# Mutating a minibinder against nitronate monooxygenase

The target is nitronate monooxygenase from Pseudomonadota.

Target sequence: MKTAVTEMFGIEAPIFAFSHCRDVVAAVSKAGGMGVLGAAWMTPEHLEQELKWIDDHVDGKPYGVDMVFAAKAEAIDIGTNPRNVVGKQQYDFINGLMSEDGVPELPTSEVEGWYREYAENLSFTQEKSEALLDVAMKFPIKFMVSALGLAPKHIIDRMHAANIKVGALIGSAKHARKQVEAGVDVIIAQGSEAGGHVGTVSSMVLWPEVVDAIAPVPVLAAGGVGRGRQMAAAMALGAQGVWTGSVWLGTVESELNPDLREVLYDASSEDALITYGYTGKPCRSLRSKFTDAWARDDAPAPLGVPYQSILSGEPFRRAERAHRKDWMTYAARPDRRPTQGTDDREGSGLRHGVGILRYDGTP

Starting binder: GDDGKLSEALLEEAEQQMRQYLEEDFGMDPDSPEAKFLMRVFMIFVKDFFDDKKKMSKEELKEALKAVVRRMKEIFDAFLSS

Backbone model:
């Protein structure tokens, strides 16, 4: 199918697939789509190894990278008590409820190093992003996507000087217009049906609204595009292609907690709701005691980004260590058909998982 | 001797299993452009995986193919449920 994006990139299918797995990226590009490597949480050295491998195995087909640009960076002062990074009221609320429900506390020594390292690593500085981009530009990438945050204009200009197209993931027509005014070539319109961080506008409304607002800049549809009929509907609404794949903090599915695999396998679309309790921003996640706690009328206001994500880490580790599936949550939107009896769960139900909240912990 | 490559029969079985998975678990029309695209990704992934490997016995090939199919199901689940 020929569209504006297949012509723009010289690809056969208007399907863009995000993956942290280099071999999947190469296979998608060789199949005639666009493989896009999730690069944001790699070190520059690791990214170089992965891109060299992709370039050696992609048979000259185009491929891209996905980056994160912090909209706002704040200094995170750990101090002498690592738990001072988070608000005491919010900490006592969620951790107190877990203790009342019999979830053991973690030893203080086990969490201290983690809090310091995690808080420092959530500082997505322009310096970090530019270092990764310096590496990526050693390779003939054709597409650079800002998955979270506004790509700075000087970065967009740098990409264009190197003949690299720039994409941006957005949740509203207002944000789409800002990105296009800054020089973005492709808009990825992610509706509220997506798993993970979402805006408030549903896909059915968002896609045509964005298409109309920014014509003739092409739009890729994202959020709720799981079945072939949904893809056809997105194209009928004016999308020029689709964007798929989940951005889950660099964890491959083989590292996913076995308990969480069961939670994900058993989940339906009705089990996913939007919560502010995970990261401080609206995030479509699986319902659990954790999400229910933050939905209570007496819940304190969630902390701002990134502090709510830092706060959430300890509860998630407590639930994992105690095997408390009822307290586990995950940024997801299940879309499988109901289980058909004795299907092989080892091969059928798992997503590319979240191991830590690096990506979802940033605005 | 035996060249140690995937037999056409094993590859055809894996291909049918993946096509059935997309149809049954995700309701994809097997003749749709998107299903055809995903099947191309699967077949490329399988071929690339086994092209980089040393010669294997028939049993080693069969077990490796099962693991690759399992991994591809998980990857496609992530693609289709995003």
């Amino acid at each position: 199918m020929k569209t504006a994006v297949t012509e723009m990139f010289g690809i056969e299918a208007p399907i863009f697939a995000f993956s942290h797995c280099r071999d999947v990226v190469a296979a998608v590009s060789k199949a005639g789509g666009m493989g896009v490597l999730g690069a944001a949480w790699m070190t520059p050295e690791h990214l170089e190894q992965e891109l060299k491998w992709i370039d050696d195995h992609v048979d000259g087909k185009p491929y891209g990278v996905d980056m994160v640009f912090a909209a706002k960076a704040e200094a995170i002062d750990i101090g002498t008590n690592p738990r001072n990074v988070v608000g005491k009221q919010q900490y006592d609320f969620i951790n107190g409820l877990m203790s009342e429900d019999g979830v053991p506390e973690l030893p203080t020594s086990e969490v201290e190093g983690w809090y310091r390292e995690y808080a420092e690593n959530l500082s997505f500085t322009q310096e970090k992003s530019e270092a990764l981009l310096d590496v990526a530009m050693k390779f003939p990438i054709k597409f650079m996507v800002s998955a979270l945050g506004l790509a700075p204009k000087h970065i967009i200009d740098r990409m264009h000087a190197a003949n690299i197209k720039v994409g941006a993931l957005i949740g509203s027509a207002k944000h789409a217009r800002k990105q296009v005014e800054a020089g973005v070539d492709v808009i990825i319109a992610q509706g509220s049906e997506a798993g993970g961080h979402v805006g408030t506008v549903s896909s059915m409304v968002l896609w045509p609204e964005v298409v109309d607002a920014i014509a003739p800049v092409p739009v890729l549809a994202a959020g709720g595009v799981g079945r072939g009929r949904q893809m056809a509907a997105a194209m009928a609404l004016g999308a020029q292609g689709v964007w798929t794949g989940s951005v889950w903090l660099g964890t491959v599915e083989s590292e996913l907690n076995p308990d969480l695999r069961e939670v994900l396998y058993d989940a339906s679309s009705e089990d996913a709701l939007i919560t502010y309790g995970y990261t401080g921003k609206p995030c479509r996640s699986l319902r659990s005691k954790f999400t229910d706690a933050w939905a209570r009328d007496d819940a304190p206001a969630p902390l701002g980004v990134p502090y709510q994500s830092i706060l959430s880490g300890e509860p998630f580790r407590r639930a994992e260590r105690a095997h408390r599936k009822d307290w586990m949550t995950y940024a997801a939107r299940p879309d499988r058909r109901p289980t058909q009896g004795t299907d092989d769960r080892e091969g059928s139900g798992l997503r590319h998982g979240v191991g830590i909240l690096r990506y979802d912990g940033t605005p | 001797g035996d060249d140690g490559k995937l037999s056409e029969a094993l590859l055809e079985e894996a291909e049918q299993q993946m096509r059935q998975y997309l149809e049954e678990d995700f309701g994809m029309d097997p003749d749709s452009p998107e299903a055809k695209f995903l099947m191309r990704v699967f077949m490329i992934f399988v071929k690339d995986f086994f092209d980089d490997k040393k010669k294997m016995s028939k049993e080693e090939l069969k077990e490796a193919l099962k693991a690759v199919v399992r991994r591809m199901k998980e990857i496609f689940d992530a693609f289709l449920s995003s």

All structures here are modeled, so every effect on binding is a prediction rather than a measurement.

## 1. D48N and E74N

Binder Asp48 forms a salt bridge with target Lys30, while binder Glu74 rests on target Leu350, close to the like-charged Glu253. When both become asparagine, predicted affinity rises, and this variant becomes the parent sequence. The binder repositions, with Asn48 grazing target Lys30 and His57, and Asn74 grazing Arg261. Relief of charge repulsion may outweigh the lost salt bridge, though neither mutation is tested alone.

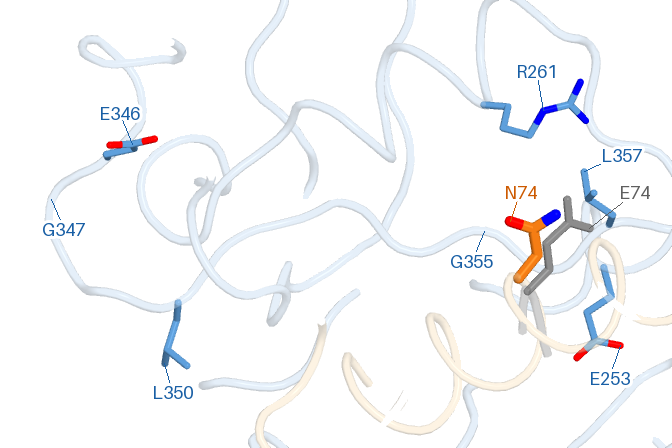
E74N near target Glu253, Arg261 and Leu350, with the old side chain gray, the new one orange and target residues blue. Dashes in these pictures mark polar contacts in a single prediction; some don't hold up in repeat predictions, and the text doesn't count them.

## 2. E24W, E34Q and S82H

Binder Glu24 makes a backbone hydrogen bond with target Arg337, Glu34 contacts target Gly228 and Met231, and Ser82 hydrogen-bonds to target Gly195 and Gly245. Against the parent sequence, this variant is a weaker predicted binder. Trp24 lies against target Asp344 instead, Gln34 loses Met231, and His82 trades Gly245 for Ser246. The lost hydrogen bonds may explain the decline.

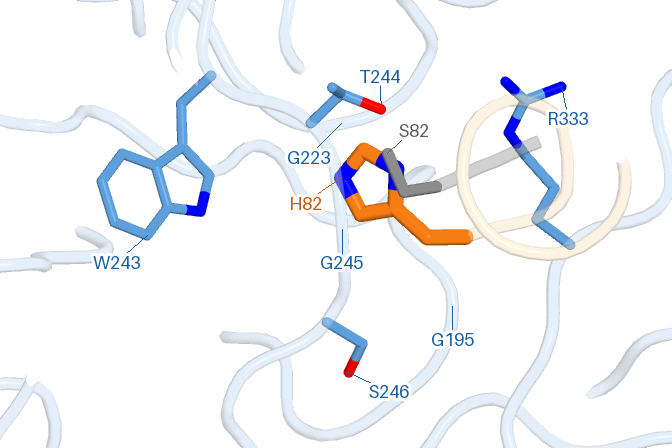
S82H among target Gly195, Thr244, Gly245 and Ser246.

## 3. R71F and L80V

On the binder's third helix, Arg71 pairs with target Asp23 and Leu80 sits against target Gly226. According to the model, these mutations likely enhance binding, and both are carried forward. The binder shifts, giving up its bonds to target Arg336 and Arg337, and Phe71 settles among target Cys21, Val24, Trp248, Gly250, Thr251 and Val252. Val80 still touches Gly226, so covering this largely nonpolar patch with a ring is the likelier source of the gain.

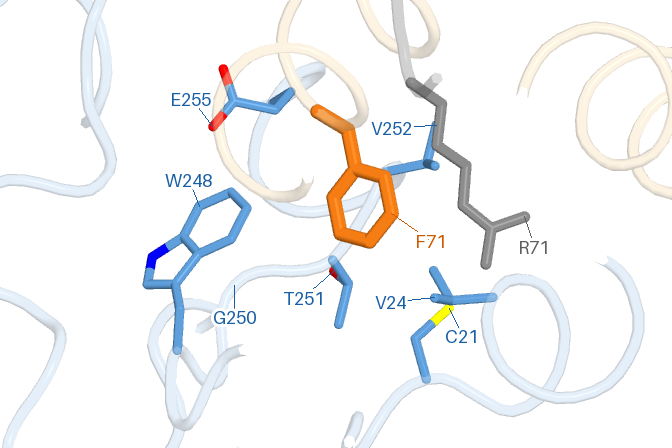
R71F beside target Cys21, Val24, Trp248 and Val252.

## 4. I75E and S81N

Binder Ile75 packs against target Val24 and Trp248, while Ser81 has no lasting contact. The changes seem to hurt predicted binding. Glu75 keeps Val24 and hydrogen-bonds to target Ser246, and Asn81 brushes Arg227, but binder residues 71, 74 and 75 all lose Trp248. A carboxylate is costly to strip of water and probably suits this nonpolar spot poorly.

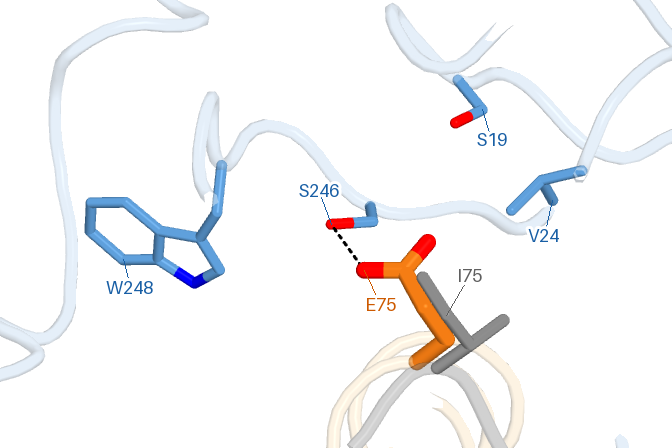
I75E near target Val24, Ser246 and Trp248.

## 5. I44A and D77E

Ile44, on the binder's second helix, covers target Ala27, Lys30 and Ala31, whereas Asp77 has no steady partner. With both mutations in place, predicted affinity holds, and the parent sequence stays. Ala44 no longer reaches Ala31, but binder Arg40 and Val41 now pack there, perhaps compensating. Glu77 remains unengaged.

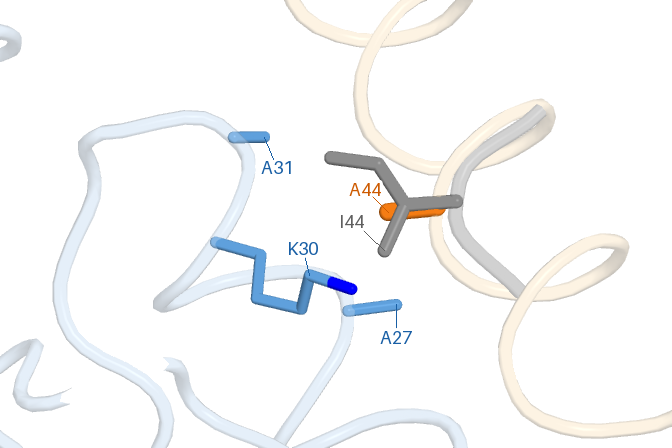
I44A facing target Ala27, Lys30 and Ala31.

## 6. R40I and F49G

Binder Arg40 hydrogen-bonds to the backbone of target Ala31, and binder Phe49 leans on target Val252. This variant is predicted to be a far weaker binder than the parent sequence. No reliable bound arrangement emerges, so new contacts cannot be read. Isoleucine's side chain cannot donate a hydrogen bond, and glycine both removes the ring and tends to destabilize helices; either could matter.

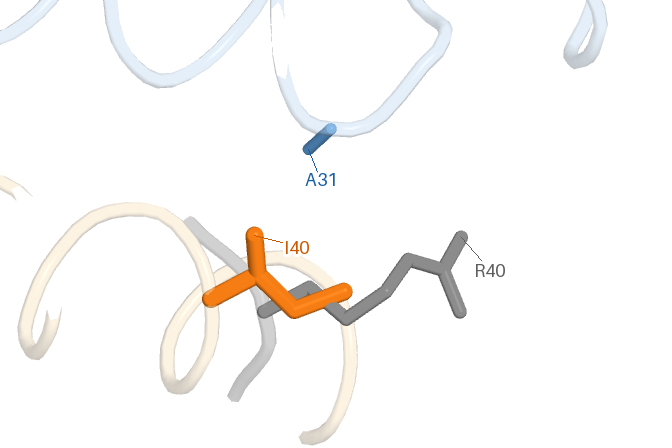
R40I near target Ala31, with the variant laid onto the parent sequence's pose.

## 7. F49Y, F71V and F79G

Binder Phe49 touches target Val252, and Phe71 fills the patch around Val24 and Trp248. Binder Phe79 packs against target Ala17, Val28, Thr244 and Gly245, with backbone hydrogen bonds to Val225 and Thr244. The model suggests that these mutations sharply diminish binding. The binder moves: Tyr49 adds a hydrogen bond to target Glu253, but Val71 reaches only Trp248 and Glu255, and Gly79 scarcely meets Val225. Removing two well-packed rings is the probable cause.

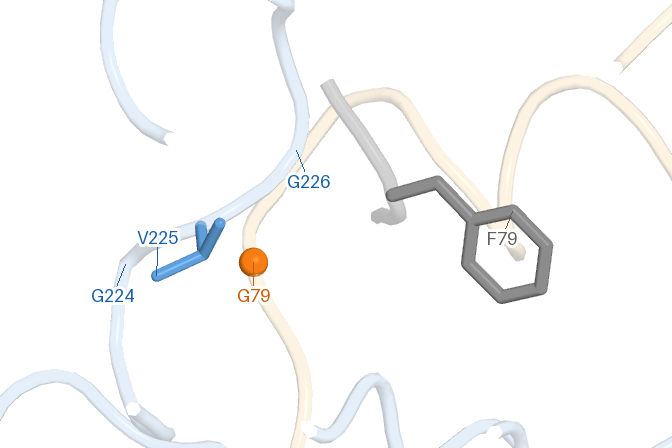
F79G near target Gly224, Val225 and Gly226, with the old binder laid onto the new pose.

## 8. G1S and S81N

Neither Gly1 nor Ser81 of the binder holds a steady target contact. The changes seem to do nothing to predicted binding and are not kept. Ser1 stays free, while Asn81 makes a backbone hydrogen bond with target Arg333 that brings no evident benefit.

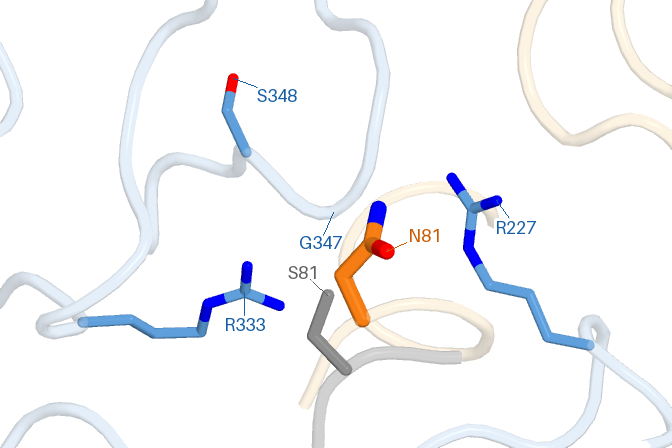
S81N near target Arg227 and Arg333.

## 9. Y21H and R40L

Binder Tyr21 has no lasting contact, and Arg40 bonds to the backbone of target Ala31. When these mutations go in, predicted affinity falls steeply. His21 remains unengaged and Leu40 merely packs against Ala31, while the binder shifts and loses contacts with target Trp53, His57 and Glu255. Both variants with a nonpolar residue at position 40 fare badly, suggesting that arginine's hydrogen bond matters, though each carries a second mutation.

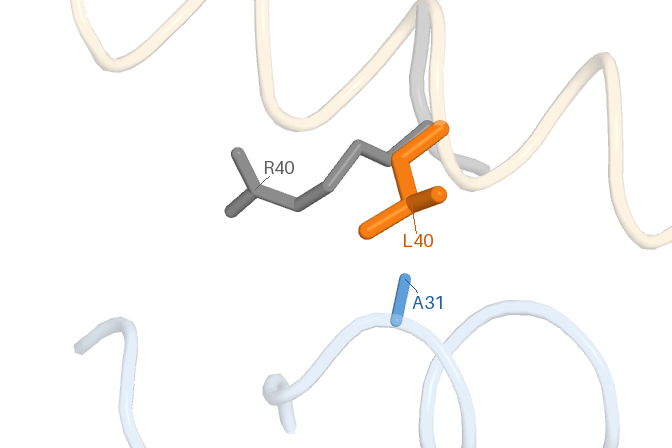
R40L beside target Ala31.

## 10. R70E and S82M

Binder Arg70 forms a salt bridge and a hydrogen bond with target Glu255, despite lying near Arg261, and binder Ser82 hydrogen-bonds to target Thr244. Compared with the parent sequence, this variant is a much weaker predicted binder. In a shifted pose, Glu70 has no steady partner, while Met82 packs against target Thr244 and Arg333 and bonds to the Gly224 backbone. Reversing the charge opposite Glu255 plausibly does much of the damage.

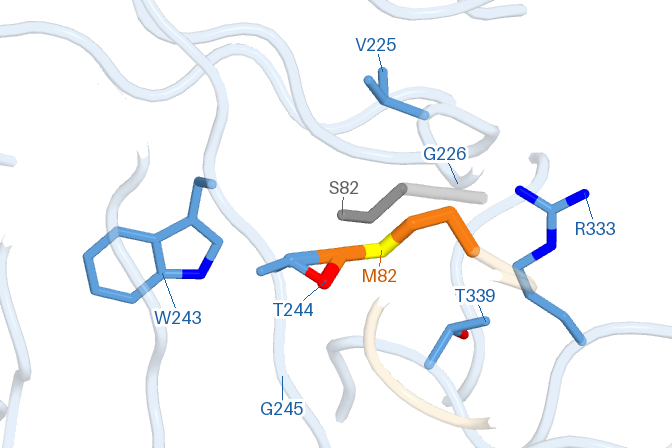
S82M near target Thr244, Gly245 and Arg333.

## 11. F45W and F49Y

Binder Phe45 packs against target Asp23, Val24 and Val252, and Phe49 shares Val252. By the model's account, these mutations likely diminish binding severely. The variant has no dependable placement on the target. The larger, more polar rings may not fit here, but there are no contacts to confirm this.

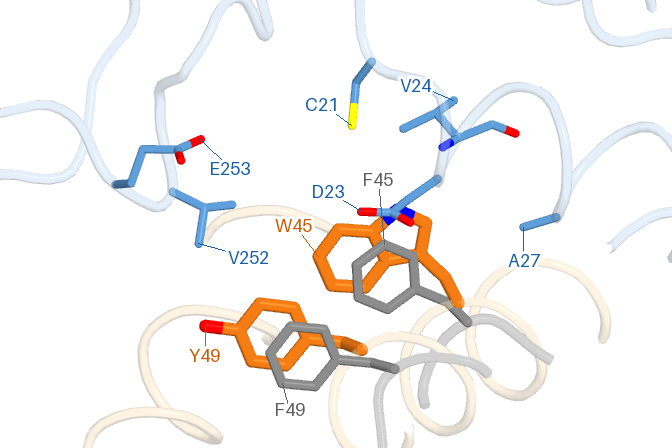
F45W and F49Y near target Asp23, Val24, Val252 and Glu253.

## 12. F26L, P33F and S81N

Binder Phe26, Pro33 and Ser81 all lack steady target contacts. The changes seem to help predicted binding, making this variant the parent sequence. Phe33 packs against target Ala13 and Ile15, Asn81 hydrogen-bonds to target Arg227, and Leu26 skims that same arginine. Binder Asn74 also gains a hydrogen bond to target Tyr265. Since S81N brought no gain in variant 8, the added nonpolar packing at position 33 is a plausible contributor, though it is not isolated.

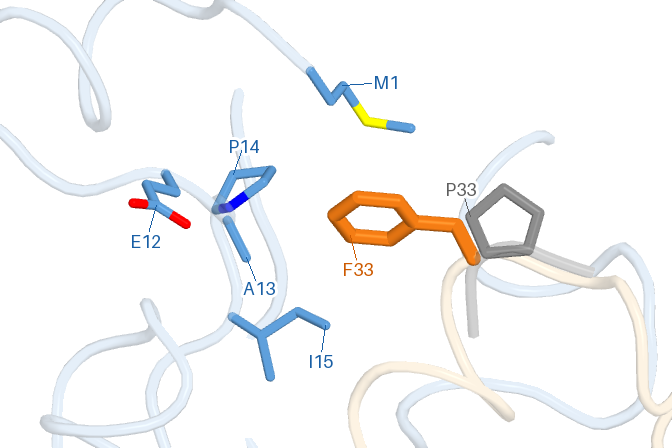
P33F beside target Ala13, Pro14 and Ile15.

## 13. F33L and F71Y

Binder Phe33 rests on target Ala13 and Ile15, and Phe71 contacts target Cys21, Val24 and the stretch from Gly250 to Val252. With these mutations, predicted affinity is about the same, so the parent sequence stands. Leu33 touches its surroundings only lightly, Tyr71 exchanges Cys21 for Trp248, and binder Asp52 loses its hydrogen bonds to target Trp53 and His57. Keeping a nonpolar residue at 33 and a ring at 71 may be enough.

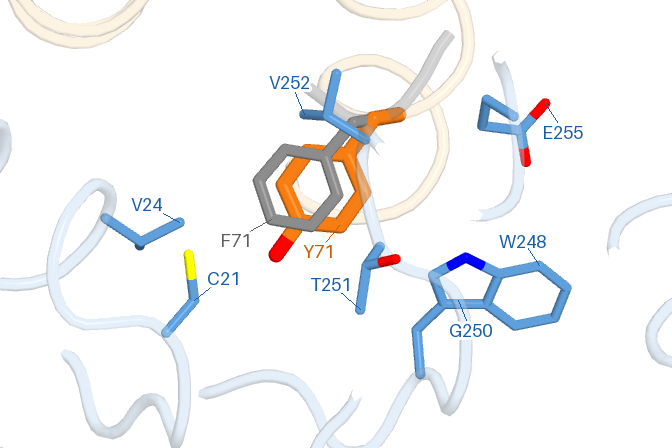
F71Y among target Cys21, Val24, Trp248 and Val252.

## 14. I44A and F45Y

Binder Ile44 lies across target Ala27, Lys30 and Ala31, while Phe45 contacts target Asp23, Val24 and Val252. This variant is expected to bind far more weakly than the parent sequence. Ala44 loses Ala31, Tyr45 swaps Val252 for Ala27, and the binder shifts, separating its Arg70 from target Glu255. I44A was tolerated in variant 5, so suspicion falls on the added hydroxyl at position 45.

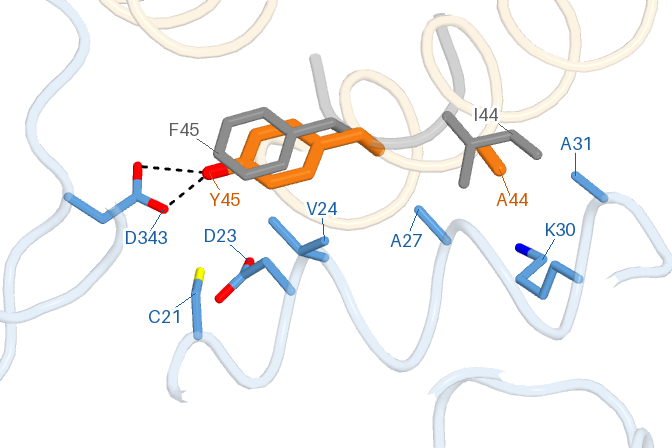
F45Y and I44A near target Asp23, Val24, Ala27 and Lys30.

## 15. S7M and I75E

Binder Ser7 has no steady contact, and Ile75 packs against target Val24. The model indicates that these mutations likely diminish binding. Met7 stays unengaged and Glu75 again hydrogen-bonds to target Ser246, but binder Asn74 loses target Trp248 and Tyr265. Together with variant 4, this suggests that the new bond does not repay placing a charge here.

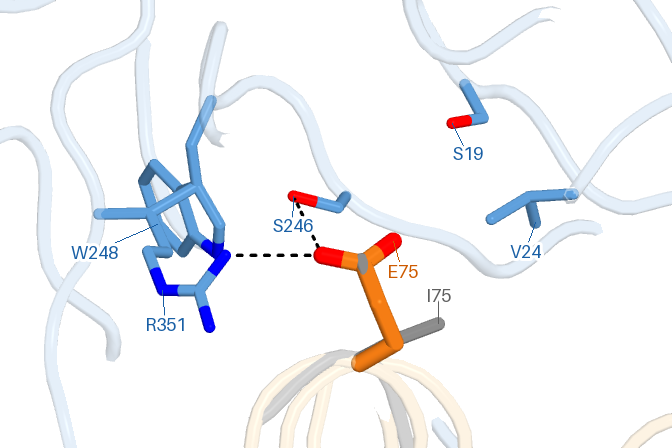
I75E beside target Val24, Ser246 and Trp248.

## What the predictions favor

The best design is variant 12, carrying F26L, P33F, D48N, R71F, E74N, L80V and S81N. It is predicted to bind far better than the starting binder, with a confidently modeled interface.

Final binder: GDDGKLSEALLEEAEQQMRQYLEEDLGMDPDSFEAKFLMRVFMIFVKNFFDDKKKMSKEELKEALKAVVRFMKNIFDAFVNS

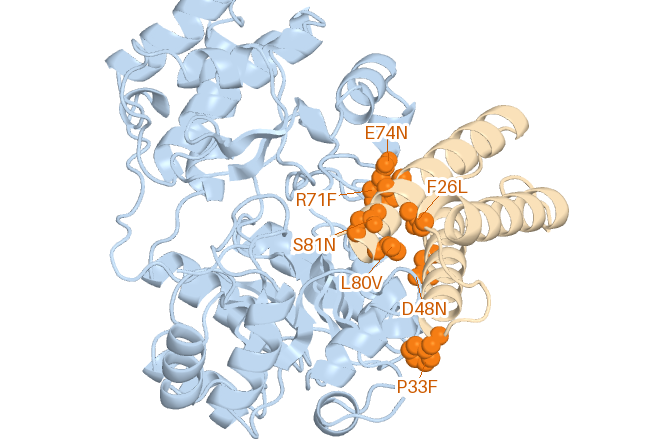
The final complex, with the target pale blue, the binder pale orange and side chains that differ from the start as orange spheres.

The predictions favor a largely nonpolar face on the binder's second and third helices. Position 71 suits an aromatic ring, phenylalanine or tyrosine, against target Val24 and Gly250 to Val252. Binder Phe79 covers target Ala17, Val28 and Thr244, Phe45 and Phe49 meet Val252, and Ile75 meets Val24. Binder Phe37 and a nonpolar residue at 33 cover target Ala13 and Ile15, while position 44 appears able to tolerate alanine.

Around that face, the models favor polar partners: binder Arg40 for the backbone of target Ala31, Arg70 for Glu255, and Ser82 for Thr244. Asparagines at binder positions 48 and 74 are preferred, as a pair, to the original acids.

They argue against glutamate at binder positions 70 or 75, nonpolar residues at 40, bulky residues at 82, larger or more polar rings at 45, replacing Phe49, and shrinking the rings at 71 and 79. Every variant combines mutations, so these preferences for single positions remain inferences.